# Side-chain changes in a nanobody against antibiotic biosynthesis monooxygenase

Target, antibiotic biosynthesis monooxygenase: MIDRIWHGWTTRENADEYERLLREEILPSFADADNDGYRGARILRREADADEVEFVTILRFDSVESVKRFAGEEYRDAHVPDAAREVLKRYDDRARHYEVREEREY

Starting nanobody: QLQLVESGGGLVQAGGSMRLSCAASGTISPFVMGWHRQAPGKQRELVAKIFARRPEYDDSVKGRFTISRDNTKNTVYLQMNSLKVEDTAVYYCAAWKVFRPEPDYWGQGTQVTVSS

A model of the two together, with the target as the first chain:
């Protein structure tokens, strides 16, 4: 299992629209496209300093091969869709990939 | 594997109109759909794209071209009005995953020729 983690920041004004875009348009596109080995997503939101809201997207994949099917051979590079660029203030130009070593649920 | 087939190209006089269609072999709703064109001796360039309900256009075609999609028919359209000789090109339907910078799928192309 691989977690792909990416960070983006909005203004407070744009935060709700970005969250709606992720929930209603972007994440469904990921699930409905041909992305074999894509297993799920978690979206985290944190109110930061005066005019920033941080979003973390955590996407789960079976393997690096599944990540490559999703993102292409240069899978560490983050491509930001035009709709998201319109509401993001700043964002990471790369995504980080982590091997999941342990997961517990209580 | 999404397959794309364009239709509707041909010869038209300047100032005329033409509608291109792109039939897909499967569900298009999760994809960005778009039209590119390639004039002789030029590189292929993006003309229009649409994700969900959000169309975007190259400046050279704004106000003259309209992209639309019918997800129930798995079909994308390009309505081209006020055609100019400069619009002469092979037009390609394209589709890509929303996070990709470049299309994942291409059609074979349809010729549009605008005569003066």
């Amino acid at each position: 299992m691989i977690d792909r983690i990416w960070h983006g920041w909005t203004t407070r004004e744009n935060a709700d629209e970005y969250e709606r875009l992720l929930r209603e348009e972007i994440l469904p596109s990921f699930a409905d496209a041909d992305n074999d080995g894509y297993r799920g997503a978690r979206i985290l939101r944190r109110e930061a300093d005066a005019d920033e809201v941080e979003f973390v997207t955590i996407l789960r994949f079976d393997s690096v091969e599944s990540v490559k099917r999703f993102a292409g051979e240069e899978y560490r590079d983050a491509h930001v869709p035009d709709a998201a660029r319109e509401v993001l203030k700043r964002y990471d130009d790369r995504a980080r990939h982590y091997e999941v070593r342990e997961e517990r649920e209580y | 594997q999404l397959q794309l087939v364009e239709s509707g190209g041909g010869l038209v006089q300047a100032g005329g109109s033409m509608r291109l269609s792109c039939a897909a072999s499967g569900t298009i709703s999760p994809f960005v759909m778009g039209w590119h064109r390639q004039a002789p001796g030029k590189q292929r360039e993006l003309v229009a794209k649409i994700f969900a309900r959000r169309p975007e256009y190259d400046d050279s075609v704004k106000g003259r071209f309209t992209i639309s999609r019918d997800n129930t028919k798995n079909t994308v359209y390009l309505q081209m009005n006020s055609l100019k000789v400069e619009d002469t090109a092979v037009y390609y339907c394209a589709a890509w995953k929303v996070f990709r910078p470049e299309p994942d799928y291409w059609g074979q192309g349809t010729q549009v020729t605008v005569s003066s």

The target site is mostly helical. It combines acidic residues (Glu17, Glu25, Asp34, Asp82, Glu86) with a nonpolar patch (Phe30, Phe70, Pro81). The binder's CDR1 loop lies near target Ala33, CDR2 faces Glu25 and Asp82, and CDR3 covers the nonpolar patch. Numbering is sequential along each chain and follows no antibody scheme.

All structures and binding outcomes here are computed predictions, not measurements.

## Step 1: A52R+K97S+F99V

Problem: Binder Ala52 grazes target Glu25. In CDR3, Lys97 hydrogen-bonds to target Asp34, Asn35 and Arg69, and Phe99 rests against target Phe30, Phe70 and Ala71. What does changing all three do?

Solution: The variant roughly matches the start in silico and is not kept. Arg52 gains a salt bridge to target Glu25, Ser97 makes no lasting contact, and Val99 still meets both phenylalanines. Binder Arg54 loses its bridge to target Glu17. Gains and losses may cancel.

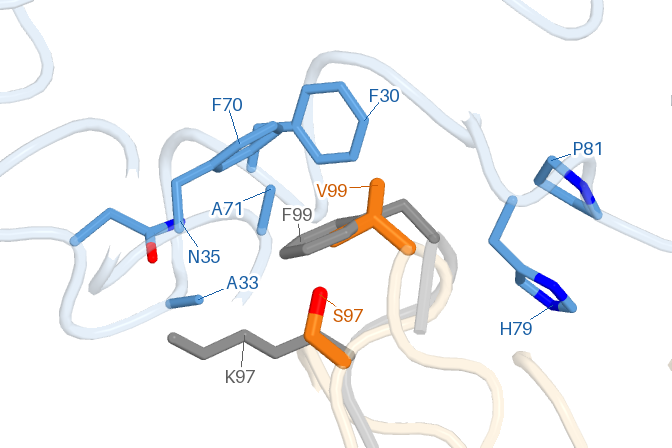
F99V and K97S, with old side chains gray and new ones orange, near target Phe30, Asn35 and Phe70 in blue. Here and below, any dashes link polar atoms that lie close in one sampled model; some don't hold up in repeat predictions, and the text doesn't count them.

## Step 2: P30A+K97N+R100K

Problem: Binder Pro30 touches target Ser29, Asp32 and Ala33. Lys97 bonds to the target backbone at Asp34 and Arg69, and Arg100 at Arg69 and Phe70. Can smaller residues serve?

Solution: This design underperforms the start in silico, and its placement is uncertain. Asparagine and lysine may lack the reach for those backbone bonds.

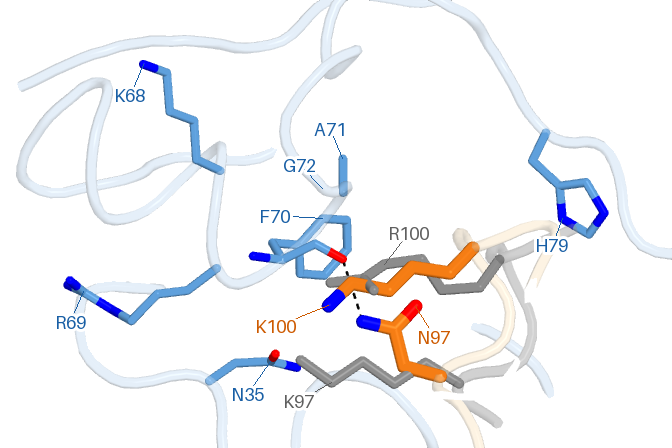
R100K and K97N beside target Asn35, Arg69 and Phe70.

## Step 3: F31R+F99K

Problem: Binder Phe31 lies against target Ala33, and Phe99 against the nonpolar patch. What if both rings become positive side chains?

Solution: The pair underperforms the start in silico. No reliable arrangement emerges, possibly because burying charge against nonpolar surface is costly.

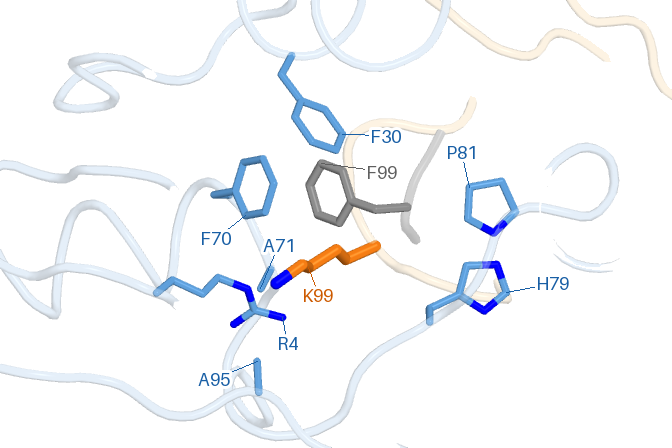
F99K, overlaid on the earlier design's pose, near target Phe30, Phe70 and Pro81.

## Step 4: E56R

Problem: Glu56 in CDR2 sits against target Asp82, which is also negative. What does reversing the binder's charge do?

Solution: E56R outperforms the start in silico and becomes the best design so far. Arg56 forms a salt bridge with target Glu86. This lone change probably helps by replacing repulsion with attraction along an acidic helix.

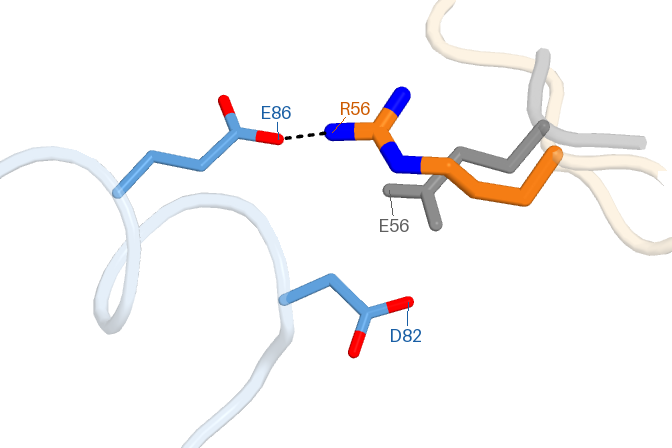
E56R beside target Asp82 and Glu86.

## Step 5: P30N+R56M+R100W

Problem: Binder Pro30 touches target Ser29, Arg56 pairs with target Glu86, and Arg100 bonds to the target backbone from Lys68 to Phe70. How do three uncharged replacements fare?

Solution: They underperform the best design so far by a wide margin in silico, leaving no dependable contacts to inspect. Methionine cannot form the salt bridge, and tryptophan has fewer hydrogen-bond donors than arginine, so either may contribute.

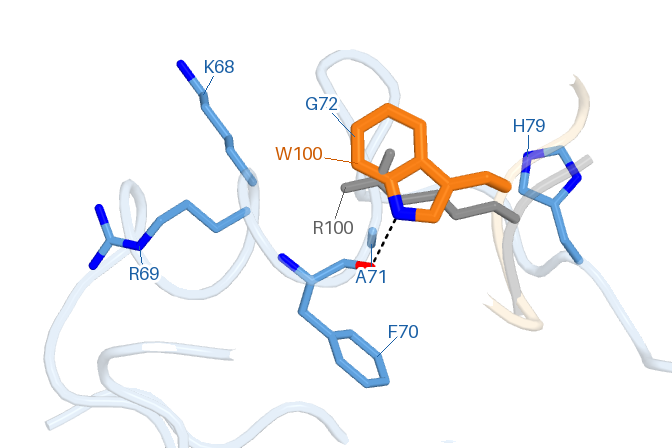
R100W near target Lys68, Arg69 and Phe70.

## Step 6: F51V+F99Y

Problem: Phe51 in CDR2 covers target Glu25 and Ser29, while binder Phe99 meets target Phe30 and Phe70. What if one shrinks and the other gains a hydroxyl?

Solution: In silico, the variant greatly underperforms and cannot be placed with confidence. Valine may leave a gap, or the tyrosine hydroxyl may fit poorly.

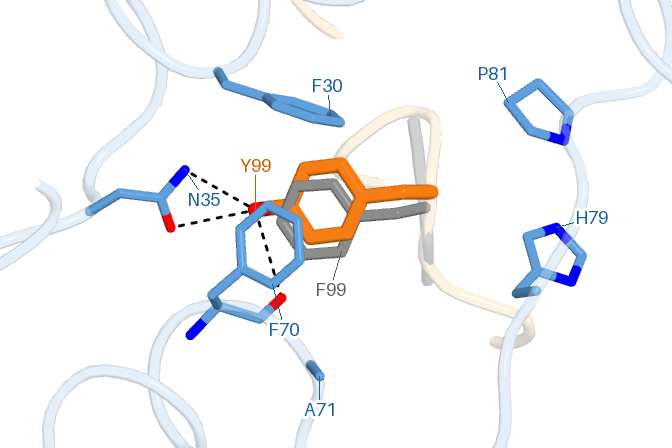
F99Y among target Phe30, Phe70 and Pro81.

## Step 7: F51Y+R54E+P101A

Problem: Binder Phe51 touches target Glu25 and Ser29, Arg54 bridges to target Glu17 and Glu25, and Pro101 leans on target His79. What follows from changing them together?

Solution: The combination underperforms heavily in silico, with an unresolved binding geometry. Glu54 would put negative charge beside two target glutamates, a plausible cause that this step does not isolate.

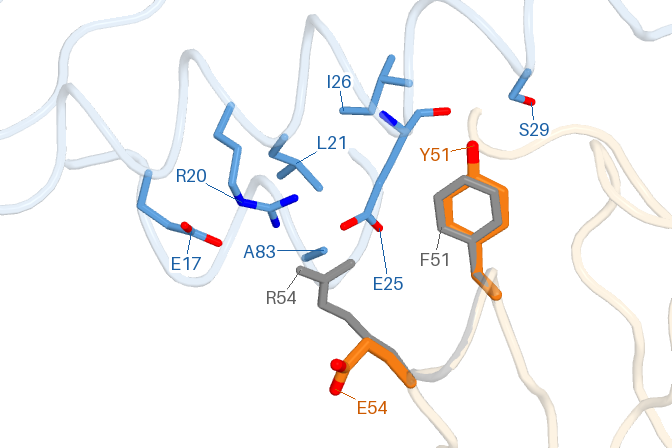
F51Y and R54E, overlaid on the earlier design's pose, near target Glu17, Glu25 and Ser29.

## Step 8: K49A+P101H

Problem: Lys49 in CDR2 forms a salt bridge with target Asp82, and binder Pro101 contacts target His79. Can alanine and histidine take their places?

Solution: This variant greatly underperforms in silico. Its contacts are uncertain, but alanine cannot pair with Asp82, and histidine may alter the shape of CDR3.

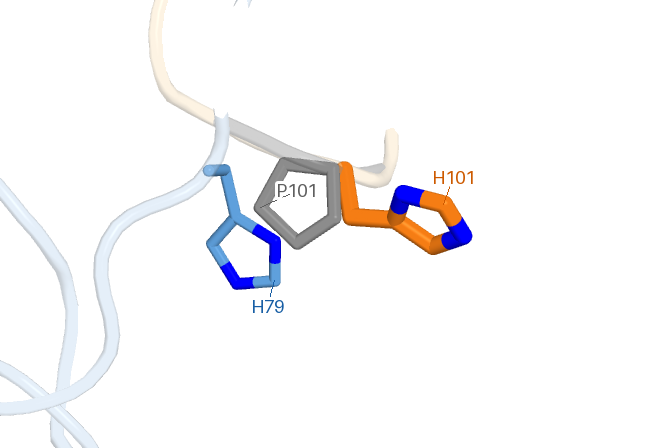
P101H beside target His79.

## Step 9: F31T

Problem: Phe31 in CDR1 rests on target Ala33. What happens with a small, polar threonine there?

Solution: On its own, F31T underperforms by a large margin in silico, and no trustworthy complex results. The modest Ala33 contact hardly explains this; the ring may also support the binder's loops.

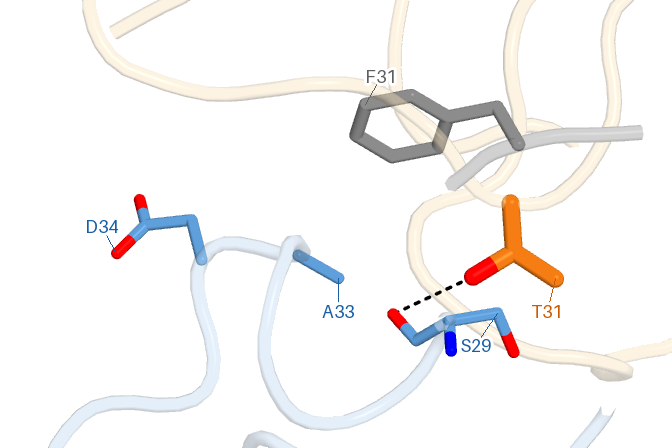
F31T near target Ser29, Ala33 and Asp34.

## Step 10: F51S+R54H

Problem: Binder Phe51 lies over target Glu25 and Ser29, and Arg54 pairs with target Glu17 and Glu25. How does CDR2 fare with serine and histidine?

Solution: The design underperforms sharply in silico and has no well-defined position. Serine probably gives up the ring's packing against the helix, though this step cannot separate the two changes.

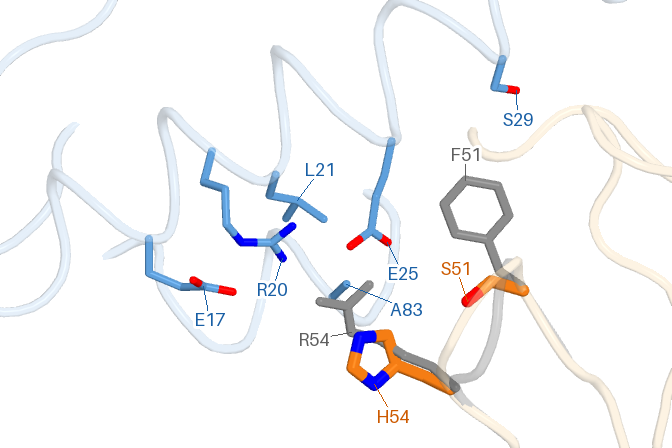
R54H and F51S, overlaid on the earlier design's pose, near target Glu17, Glu25 and Ser29.

## Step 11: R54H+F99L+P101N

Problem: Besides its salt bridges, binder Arg54 sits near the target's positive Arg20. Binder Phe99 touches target Phe30 and Phe70, and Pro101 touches target His79. What does this trio of changes do?

Solution: It outperforms the best design so far in silico and is carried forward with E56R. His54 hydrogen-bonds to target Glu25, Leu99 adds target Pro81 to the two phenylalanines, and Asn101 retains His79. Binder Phe51 and Ala52 gain packing against target Ile26 and Glu25, respectively. A closer CDR2 fit may help, even though binder Arg53 now approaches target Arg20. Since His54 is tolerated here, F51S is the likelier cause in step 10.

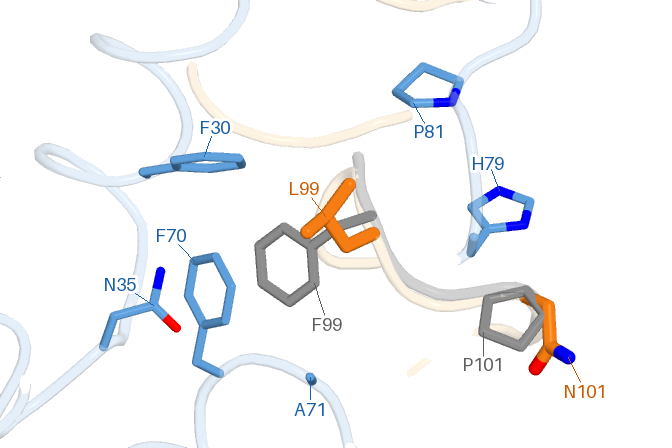
F99L and P101N near target Phe30, Phe70, His79 and Pro81.

## Step 12: F31N+V98Q

Problem: Binder Phe31 contacts target Ala33, while Val98 in CDR3 nestles among target Ser29, Phe30 and Pro81. Do polar amides suit these positions?

Solution: The variant greatly underperforms the best design so far in silico, with no reliable placement. Losing the ring echoes F31T, and glutamine may be too long and polar for the valine's niche.

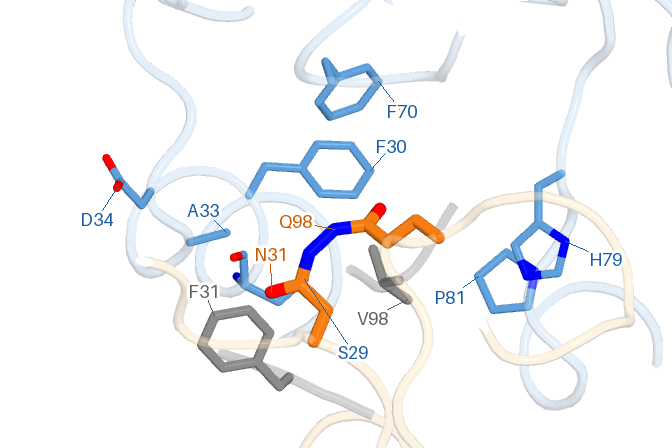
V98Q and F31N near target Phe30, Ala33 and Pro81.

## Step 13: F51S+R100G

Problem: Binder Phe51 now covers target Glu25, Ile26 and Ser29, and Arg100 bonds to the target backbone from Lys68 to Phe70. What if both are cut back?

Solution: Together the changes underperform heavily in silico. The complex is too uncertain to read, but lost packing and lost side-chain hydrogen bonds are both plausible causes.

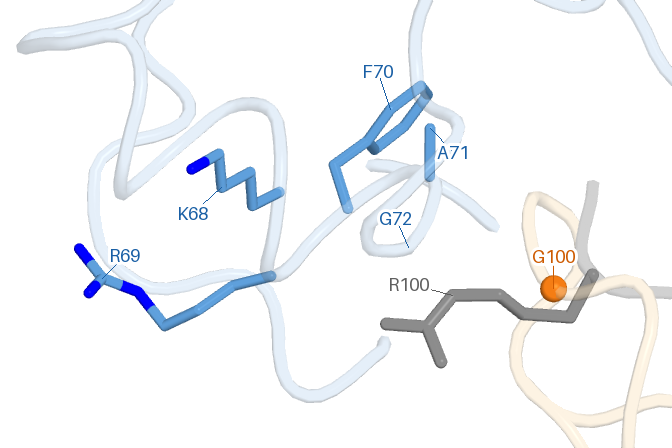
R100G, overlaid on the earlier design's pose, beside target Lys68, Arg69 and Phe70.

## Step 14: K97S+V98T

Problem: Binder Lys97 bonds to target Asp34, Asn35 and Arg69, and neighbouring Val98 meets target Ser29, Phe30 and Pro81. Can two small hydroxyl-bearing residues substitute?

Solution: In silico they underperform by far, and the binder's position is unclear. K97S appeared without net loss in step 1, so suspicion falls on threonine's hydroxyl facing nonpolar surface, although the surrounding sequence differs.

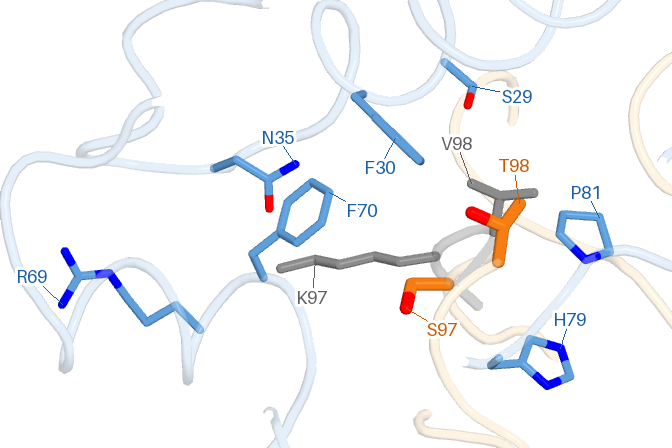
V98T and K97S near target Phe30, Asn35 and Pro81.

## Step 15: V98A

Problem: Binder Val98 fills the space between target Ser29, Phe30 and Pro81. How does a smaller nonpolar residue compare?

Solution: Alanine underperforms in silico. It only brushes those residues and target His79, while target Asp34 loses its packing with binder Lys97 and its hydrogen bond with binder Tyr105. Valine's bulk seems to help seat CDR3.

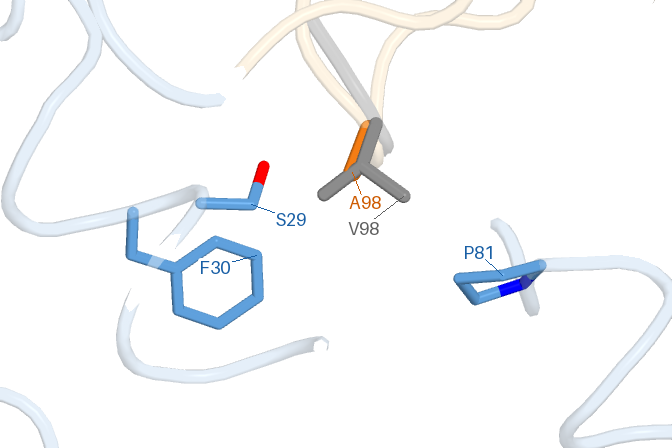
V98A beside target Ser29, Phe30 and Pro81.

## Step 16: L99S+N101T

Problem: Binder Leu99 lies against target Phe30, Phe70 and Pro81, and Asn101 against target His79. What do serine and threonine do here?

Solution: They outperform the best design so far in silico, and both are kept. Ser99 touches target Phe70 and hydrogen-bonds to its backbone. Thr101 stays on target His79, while binder Val98 loses contact with target Ser29. The new bond may outweigh the lost packing, but neither change is tested alone.

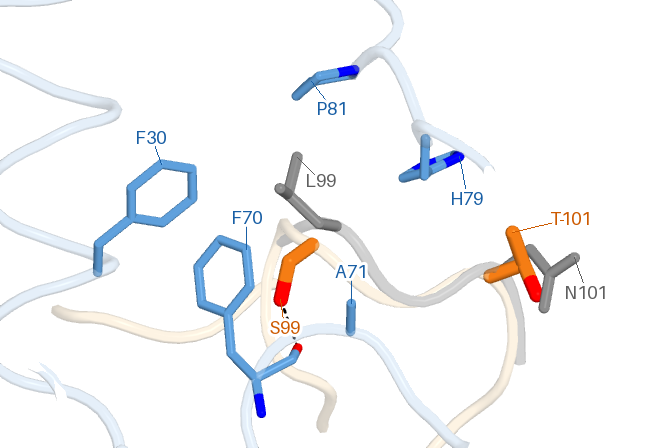
L99S and N101T near target Phe70, His79 and Pro81.

## Step 17: P30A+F31Y

Problem: Binder Pro30 contacts target Ser29, Asp32 and Ala33, and binder Phe31 shares Ala33. How does CDR1 respond to alanine and tyrosine?

Solution: The variant about equals the best design so far in silico and is not kept. Ala30 retains a backbone bond to target Ser29 but loses the packing there. Tyr31 keeps Ala33 and adds a bond to the target's Asp34 backbone. Binder Arg53 loses both a salt bridge to target Glu25 and its proximity to Arg20. These trades appear to balance.

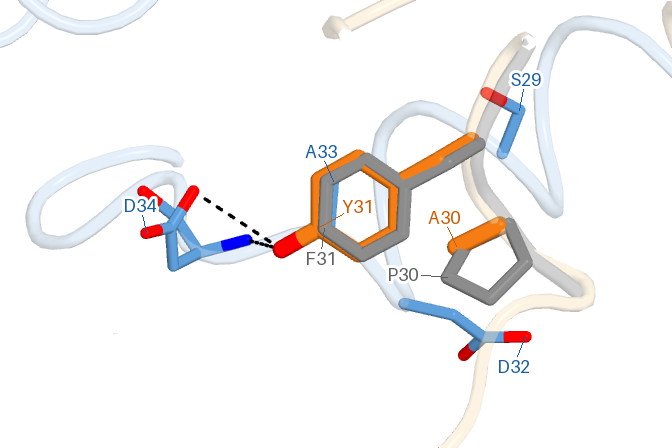
P30A and F31Y beside target Ser29, Asp32, Ala33 and Asp34.

## Step 18: P30S+F31Y+R53E

Problem: Binder Pro30 and Phe31 both touch target Ala33, while Arg53 pairs with target Glu25 near Arg20. What if CDR1 changes accompany a charge reversal in CDR2?

Solution: This design underperforms in silico. Ser30 and Tyr31 make the same contacts as their counterparts in step 17, but Glu53 finds no stable partner. Because that step lost the Arg53 bridge without net cost, added negative charge near target Glu25 is a likelier cause, though serine may contribute.

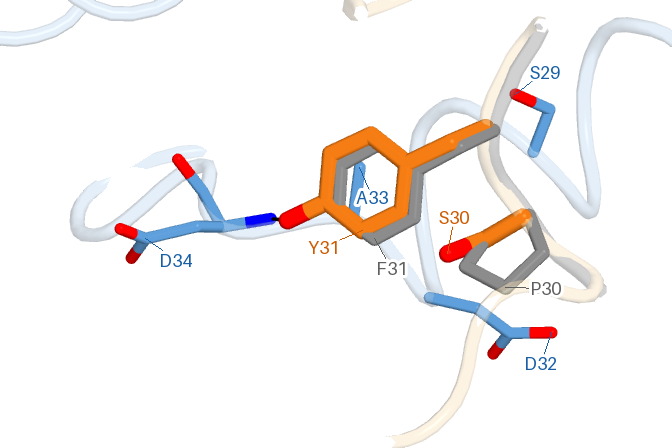
P30S and F31Y beside target Ser29, Asp32, Ala33 and Asp34.

## R54H+E56R+F99S+P101T

The best design overall comes from step 16. It far outperforms the start in silico, and its interface is predicted with confidence.

Final nanobody: QLQLVESGGGLVQAGGSMRLSCAASGTISPFVMGWHRQAPGKQRELVAKIFARHPRYDDSVKGRFTISRDNTKNTVYLQMNSLKVEDTAVYYCAAWKVSRTEPDYWGQGTQVTVSS

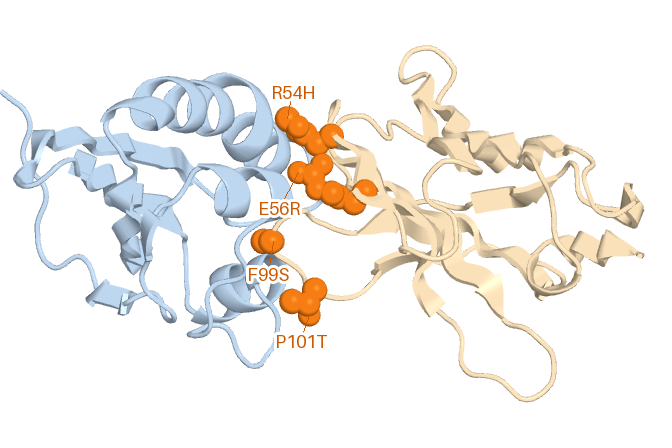
The whole final complex, with the target pale blue, the binder pale orange and side chains that differ from the start as orange spheres.

## What does this target want from a binder?

The predictions favor a CDR2 that complements the acidic helices. Binder Lys49, Arg53 and Arg56 pair with target Asp82, Glu25 and Glu86, respectively, and His54 hydrogen-bonds to target Glu25.

They also favor an aromatic ring at binder position 31, phenylalanine at 51 and valine at 98. Single changes support this at 31 and 98, whereas position 51 is only varied in combinations. Elsewhere in CDR3, the long donors Lys97 and Arg100 reach the target backbone, and Tyr105 bonds to target Asp34. Positions 99 and 101 accept more variety, with serine and threonine the best pair tried.

The predictions argue against glutamate at binder position 56, and probably at 53 and 54. They also disfavor removing the rings at 31 or 51, placing a smaller or polar residue at 98 and, on the evidence of combined changes, replacing Lys49 or Arg100.